# A nanobody against a Vibrio MmcQ/YjbR family protein

A glutamine at the end of a helix stands out in this site on the target, an MmcQ/YjbR family DNA-binding protein from an unclassified Vibrio. Every binding loop of the starting nanobody (CDR1, CDR2 and CDR3) reaches it. All structures and binding effects described here are computed predictions, not experimental results.

Target sequence: DALVFKGKGKMFAISAERGGREYVSVKVKPEDGEVLTSQFIDITPGYHLNKRHWVTVYFNGDAEDGLIQDLCERSYDLVVAKLPKAQRTLLGH

Starting nanobody: QVQLVESGGGLVQAGGSLRLSCAASGFTFRILPMAWYRQAPGKEREWVAAILVSTGSTRYADSVKGRFTISRDNAKNTVYLQMNSLKPEDTAVYYCNVVSLSSSRRLRFYWGQGTQVTVSA

A model of the two together, with the target as the first chain:
């Protein structure tokens, strides 16, 4: 069964197990999701979620823990705030 | 100083070949997957090919399978795209992309400036 993580009442991550593998699904910018799912075996479009805005990341795969942690943090930021921060990486914008 | 420098583009007739290079510098040893994207005038940027660091596996968009080959020199952090049997539809600016995790555990998406490939009929 899934664990749902919320920030300020909005879901930013879902953690569960499928086929013996633990995963976390997080919200992403669509353009970032396309890069991640294209370049990592163990990052896929969101499982049972909007596939443009969510990715599913399997643990113990080619996405190391630090990457997974950063994706969770980015998802929280996307969900809870349109923060007026200039620290975001300018990717293709 | 992080840099991605694409090279090898140019004008070629249909059926011809080109080899693109993307040299990555200024990255830590944690350079992860590298990939090629392309963008034709008036179209959205599309993924072309990727090489996965953890397995060395290669992946290709259906439109280029059998014609394009991605490879990497890990010692030089350089990725190559060998493009054979080129078609006018391959005309685009080609960009390389690197996903990297900094020492502060921040995910970064780096894009090069692009190299133009033009395939004439």
């Amino acid at each position: 069964d899934a664990l749902v993580f919320k920030g300020k009442g909005k879901m930013f991550a879902i953690s569960a197990e499928r086929g013996g593998r633990e995963y976390v699904s997080v919200k992403v910018k669509p353009e970032d999701g396309e890069v991640l799912t294209s370049q990592f075996i163990d990052i896929t479009p969101g499982y049972h979620l909007n596939k443009r805005h969510w990715v599913t990341v399997y643990f113990n795969g080619d996405a190391e823990d630090g990457l997974i942690q950063d994706l969770c943090e980015r998802s929280y930021d996307l969900v809870v705030a349109k923060l007026p921060k200039a620290q975001r990486t300018l990717l293709g914008h | 100083q992080v840099q991605l420098v694409e090279s090898g583009g140019g004008l070629v007739q249909a059926g011809g070949s080109l080899r693109l290079s993307c040299a990555a510098s200024g990255f830590t040893f944690r350079i992860l997957p590298m990939a090629w994207y392309r963008q034709a005038p008036g179209k959205e940027r599309e993924w072309v090919a990727a090489i996965l660091v953890s397995t060395g596996s290669t992946r290709y968009a259906d439109s280029v399978k059998g014609r394009f080959t991605i490879s990497r020199d890990n010692a030089k952090n350089t990725v190559y795209l060998q493009m054979n049997s080129l078609k006018p539809e391959d005309t685009a600016v080609y960009y390389c992309n690197v996903v990297s995790l900094s020492s502060s555990r921040r995910l970064r998406f780096y894009w090069g400036q692009g190299t133009q490939v033009t395939v004439s009929a």

Numbering is sequential along each chain and follows no antibody scheme. The glutamine is target Q39, followed by a loop carrying F40 and I41. Nearby target helices offer nonpolar V35, L36, L67 and L71 alongside charged D70, E73 and R74. Each mutant is made from the running best, initially the starting nanobody, and judged against it.

## CDR2 and the loop after the glutamine

The binder replacement L52M is predicted to stabilize the complex and is carried forward. Leucine rests against target Q39 and I41, whereas methionine meets F40 and D62. Binder Y37 also gains a hydrogen bond to target Q39, and binder R59 reaches target I41. The flexible, unbranched chain may let this region settle more comfortably.

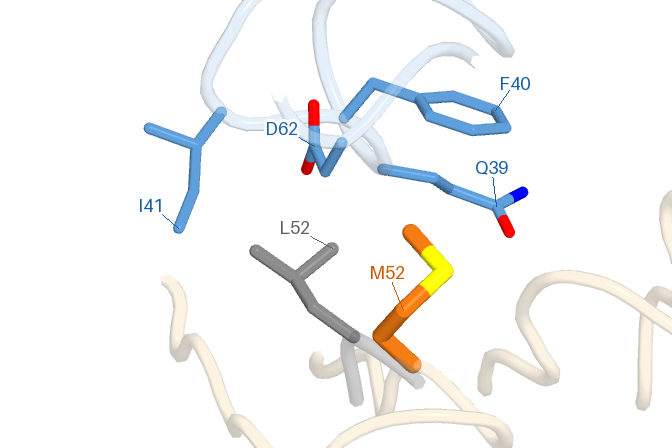
L52M beside target Q39, F40, I41 and D62, with the old side chain gray, the new one orange and target residues blue. Here and below, any dashes link polar atoms that lie close in one sampled model; the discussion ignores those that don't recur across predictions.

M52A is predicted to destabilize the complex greatly, so methionine stays. The mutant cannot be placed reliably on the target, but a methyl group is presumably too short to replace methionine against target F40 and D62.

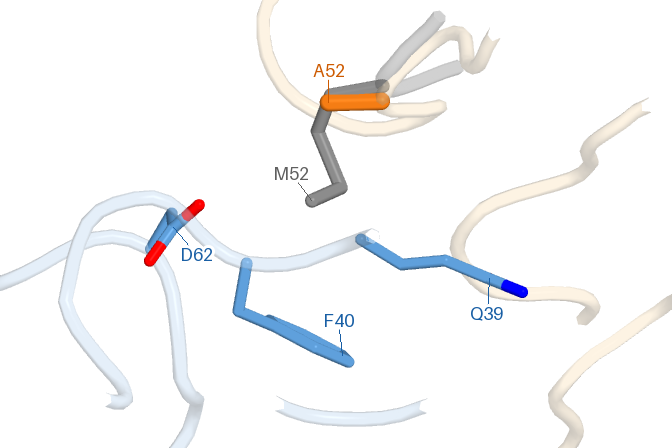
M52A with target Q39, F40 and D62.

## CDR3 across the helices

With L101W, the prediction is strong destabilization. Leucine lies against target E64, G66 and L67; tryptophan keeps G66 and L67 but trades E64 for D70. Farther away, binder Y37 and A50 lose target Q39 and binder L32 loses target F40, although binder M52 and W111 gain contacts. The bulky ring may shift the whole nanobody.

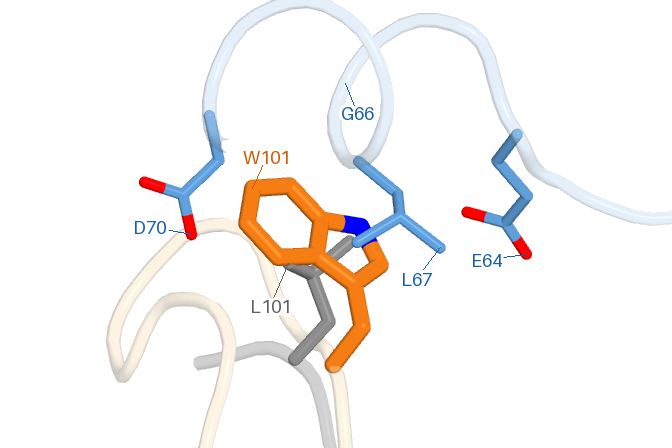
L101W with target E64, G66, L67 and D70.

Together, M52F, L101F, L107F and F109V are predicted to destabilize the complex severely. Binder F52 meets target Q39, F40 and I41, and F107 spreads onto target D32 and L36. However, F101 loses target E64, and V109 keeps only V35 of the target patch that phenylalanine covers. Either crowding by the new rings or lost coverage could be responsible.

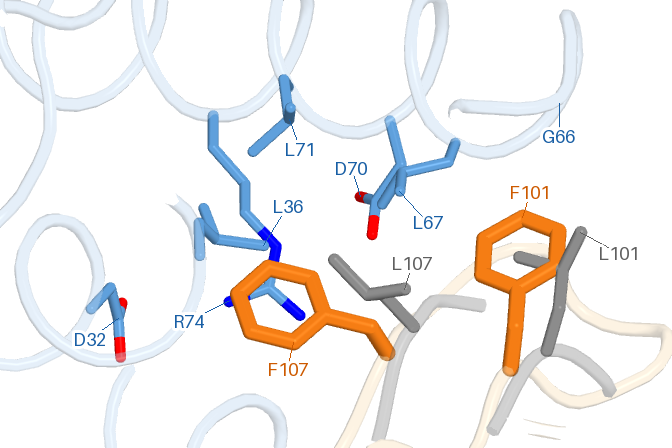
L107F and L101F with target D32, L36, G66, L67, D70, L71 and R74.

F109R is expected to make the complex much less stable, and it yields no dependable binding geometry. Phenylalanine covers target D32, V35 and L36. Arginine might in principle pair with the aspartate, but its charge probably suits the neighboring valine and leucine poorly.

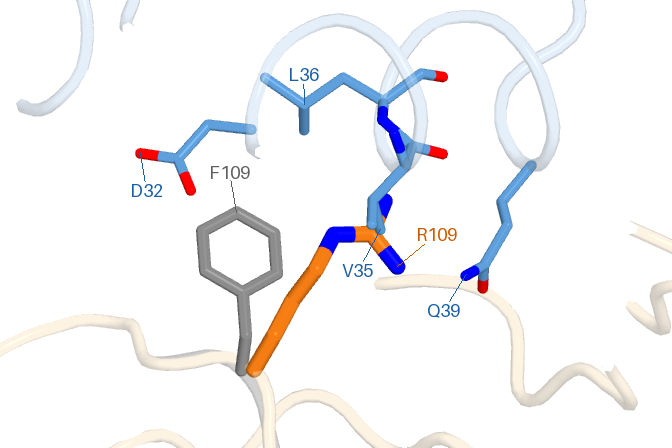
F109R, laid onto the earlier design's pose, with target D32, V35, L36 and Q39.

L107I is predicted to stabilize the complex and joins M52 in the running best. Both isomers touch target L67, D70 and L71, and both hydrogen-bond through their backbone to D70 and R74. Elsewhere, binder Y37 settles against target Q39 and binder R105 bonds to target Q69. The unchanged local contacts do not explain the gain, though isoleucine's branching near the backbone might favor the bound shape.

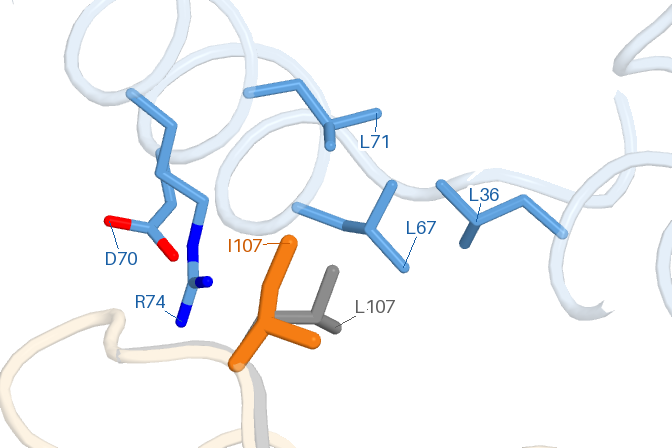
L107I with target L36, L67, D70, L71 and R74.

## The CDR2 rim and the acidic helix

S57E is predicted to destabilize the complex and is dropped. Serine and glutamate both merely graze target I41, but the mutant loses the contact between binder R59 and that isoleucine. The cost may therefore be indirect.

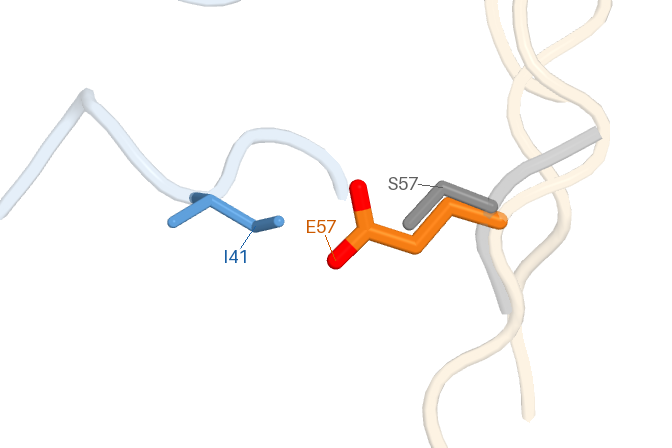
S57E with target I41.

For R106A, a large destabilization is computed. Arginine forms a salt bridge with target D70, which alanine scarcely reaches. Packing of binder Y37 on target Q39 and binder V99 on target F40 also disappears. The charge pair plausibly helps hold CDR3 against this acidic helix.

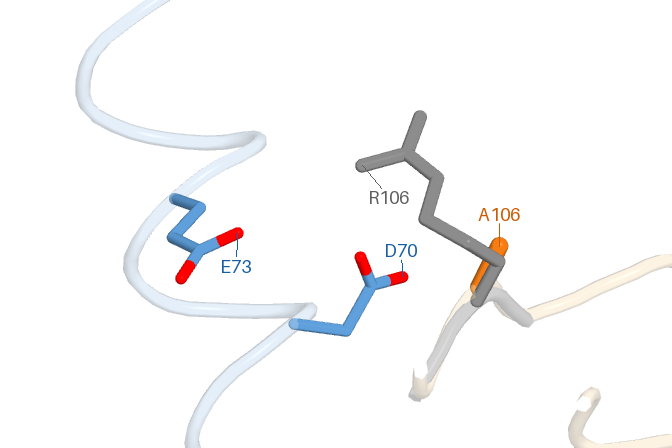
R106A with target D70 and E73.

R105G leaves predicted stability about the same, and the running best keeps its arginine. Glycine gives up a hydrogen bond to target Q69 and a salt bridge with E73, and only brushes G66 and D70. Adjacent arginines can thus differ greatly in value, even when both appear well connected.

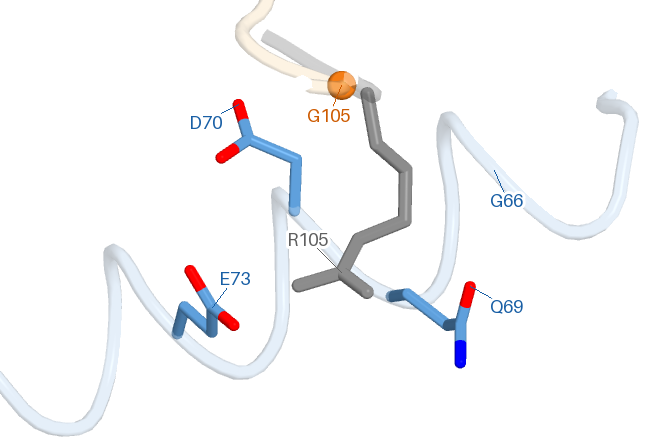
R105G with target G66, Q69, D70 and E73.

R106E is predicted to destabilize the complex sharply. No trustworthy pose emerges, but the replacement removes the positive partner of target D70 and would put a negative charge near D70 and E73. Taken with R106A, this suggests that the position needs a cation.

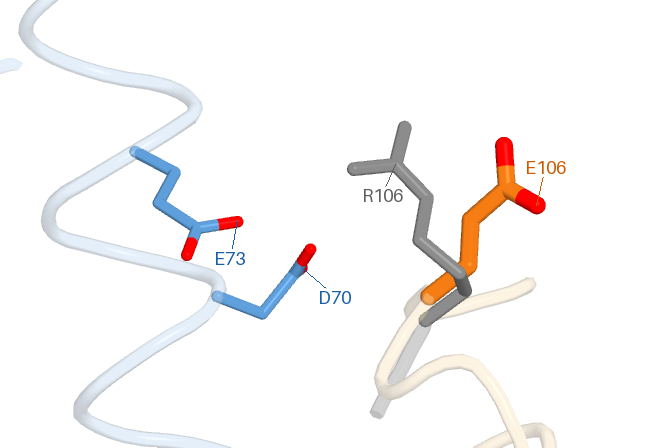
R106E with target D70 and E73.

The modelled complex is destabilized by I107T. Threonine preserves the backbone hydrogen bonds to target D70 and R74 and adds a side-chain bond to D70, yet its packing shrinks to L67, leaving L71 behind. The new polar bond apparently does not repay the lost nonpolar contact.

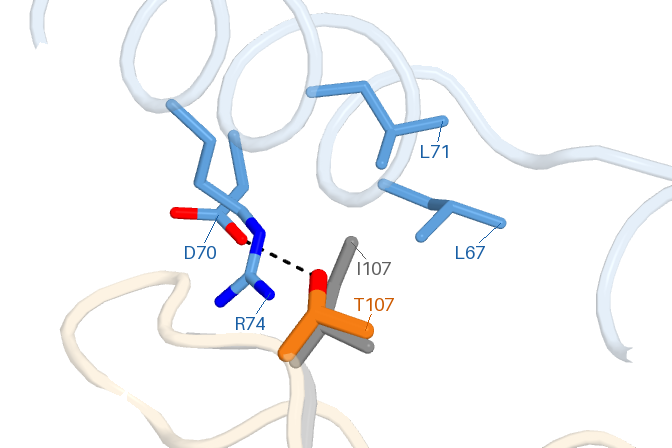
I107T with target L67, D70, L71 and R74.

## Around the target's glutamine

A50Q is predicted to destabilize the complex. Alanine sits against target Q39, and glutamine keeps that contact while adding a hydrogen bond to the Q39 backbone. Meanwhile, binder M52 loses target D62 and binder V99 loses target F40. Making room for the longer side chain may disturb its neighbors.

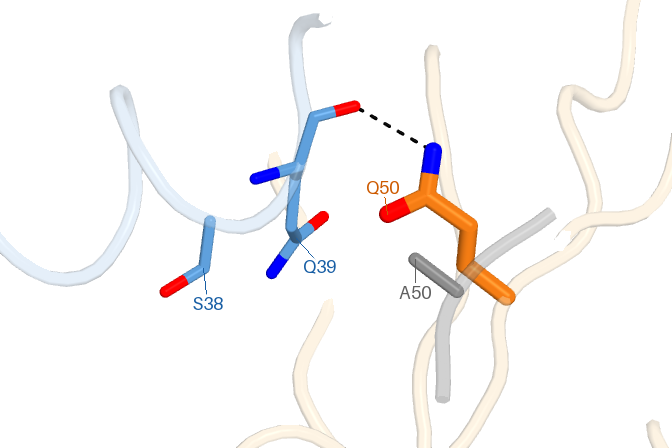
A50Q with target S38 and Q39.

Combining S57N, R59A and R108A is expected to destabilize the complex greatly, and the mutant's placement is uncertain. In the running best, S57 skims target I41, R108 lies near the like charge of target R74, and R59 bonds to the target S38 backbone while leaning on I41. Losing R59 is a plausible cause, but no mutant tests it alone.

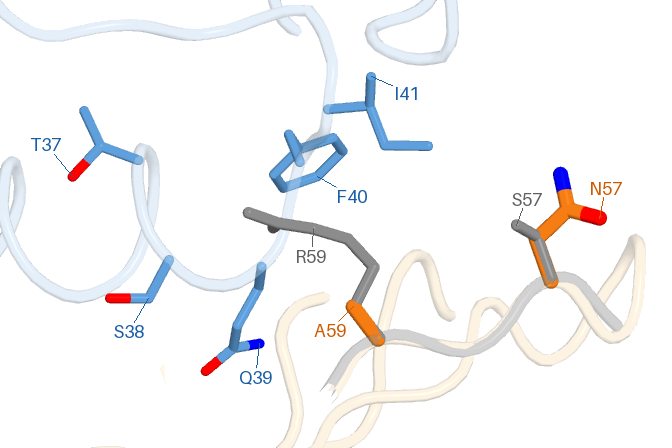
R59A and S57N, laid onto the earlier design's pose, with target T37, S38, Q39, F40 and I41.

I31T, L32K, P33N and R105G are jointly predicted to stabilize the complex, and all enter the running best. Binder position 32 exchanges packing on target F40 for a salt bridge with E64, which binder R30 gives up. Where proline rests on target Q39 and F40, N33 hydrogen-bonds to the Q39 backbone and to D62. Position 31 has no lasting contact either way, and G105 again sheds the bonds to target Q69 and E73. Binder Y37 moves from target Q39 to V35.

Because R105G alone is about neutral, the gain probably comes from CDR1, whose new polar groups complement the target's acids and exposed backbone. The shares of the individual replacements remain unknown.

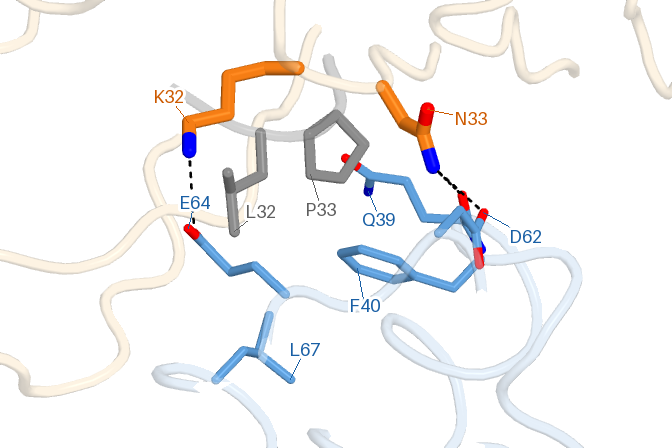
P33N and L32K with target Q39, F40, D62, E64 and L67.

## The loops from edge to center

S54R has essentially no predicted effect on stability and is not kept. Serine has no consistent partner, while arginine forms a salt bridge with target D42, bonds to the G61 backbone and lies against G61 and D62. The cost of desolvating and ordering a long side chain may cancel these gains.

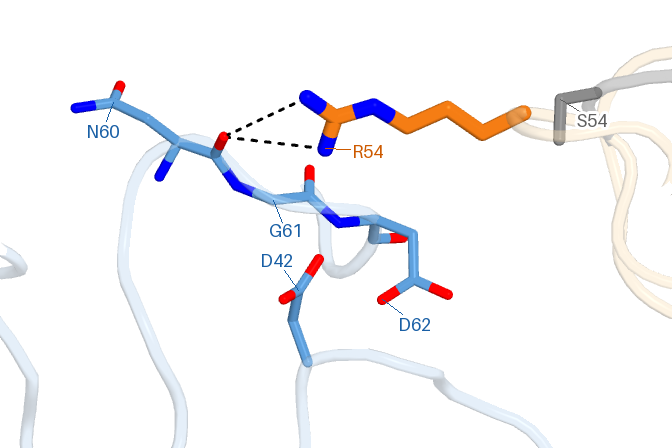
S54R with target D42, N60, G61 and D62.

The mutant carrying K32N, M52A, G105R and I107S is predicted to destabilize the complex heavily. Binder N32 loses the salt bridge to target E64, and A52 no longer reaches target Q39 or I41. Binder S107 keeps the backbone bonds and adds a bond to target D70, but gives up isoleucine's packing, while R105 regains target Q69. The result agrees with M52A and I107T, though the blame cannot be divided.

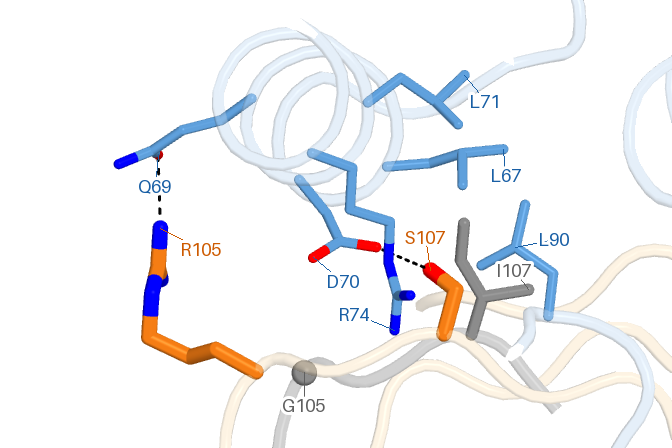
I107S and G105R with target L67, Q69, D70, L71, R74 and L90.

S57E, made in the present running best, leaves the modelled complex about as stable as before and is not adopted. Glutamate grazes target I41, where serine now has no regular contact; binder M52 gains target F40 and binder T55 gains target I41. The earlier penalty may be absent because binder R59 no longer has an I41 contact to lose.

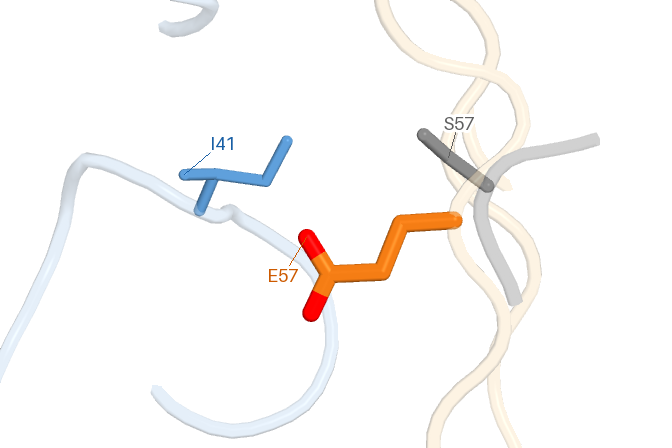
S57E beside target I41.

T55S is predicted to be roughly neutral, so threonine remains. Neither side chain engages the target steadily, which fits the small consequence of removing a methyl group.

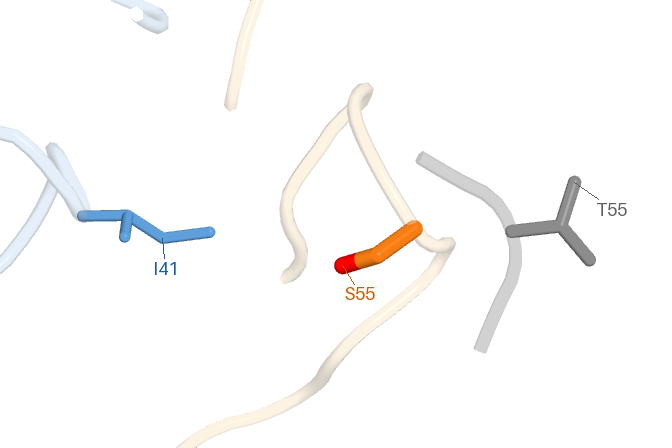
T55S, with the old binder laid onto the new pose, beside target I41.

As a set, V53G, S102D and S104R are predicted to stabilize the complex and are carried forward. None of these positions holds a persistent target contact before or after. Binder N97 gains a backbone hydrogen bond to target Q39, while binder M52 loses its packing there. Altered loop shape could contribute, but the contacts offer no clear explanation.

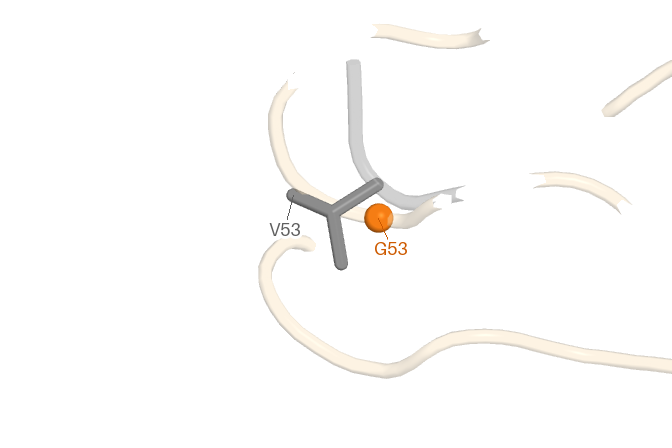
V53G, with no target residue close enough to be drawn.

## The whole interface

This last mutant is the overall best, with a complex predicted to be far more stable than the starting one. It carries I31T, L32K, P33N, L52M, V53G, S102D, S104R, R105G and L107I.

Final nanobody: QVQLVESGGGLVQAGGSLRLSCAASGFTFRTKNMAWYRQAPGKEREWVAAIMGSTGSTRYADSVKGRFTISRDNAKNTVYLQMNSLKPEDTAVYYCNVVSLDSRGRIRFYWGQGTQVTVSA

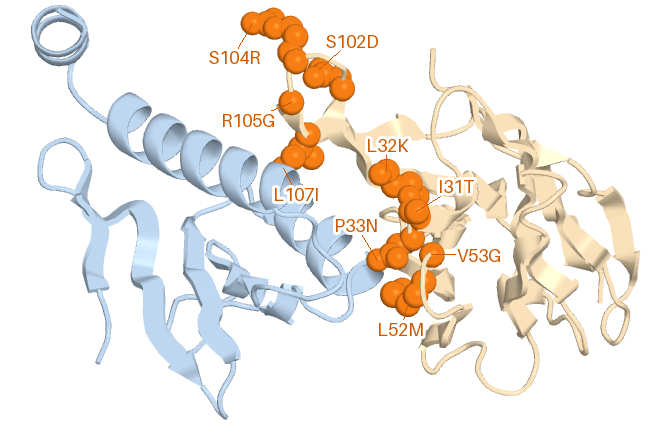
The final complex, with the target pale blue, the binder pale orange and side chains that differ from the start as orange spheres.

The predictions favor a binder that surrounds target Q39 with hydrogen bonds, here from N33 and N97, and keeps nearby position 50 small. Flexible M52 and nonpolar V99 meet the target's F40 and I41 loop, while binder R59 bonds to the backbone of target T37 and S38.

On the helices, they favor nonpolar side chains of fitting size: leucine at 101 against target G66 and L67, isoleucine at 107 against target L67 and L71, and phenylalanine at 109 over target V35 and L36. The backbone at 107 also bonds to target D70 and R74. Positive charge is favored at 106, facing target D70 and E73, and perhaps at 32, facing target E64.

They disfavor alanine at 52, tryptophan at 101, polar or charged replacements at 107 and 109, and removal or reversal of the charge at 106. Extra salt bridges from positions 54 and 105 bring little predicted benefit, and a new hydrogen bond is a poor trade at 50 or 107, where it comes with lost packing.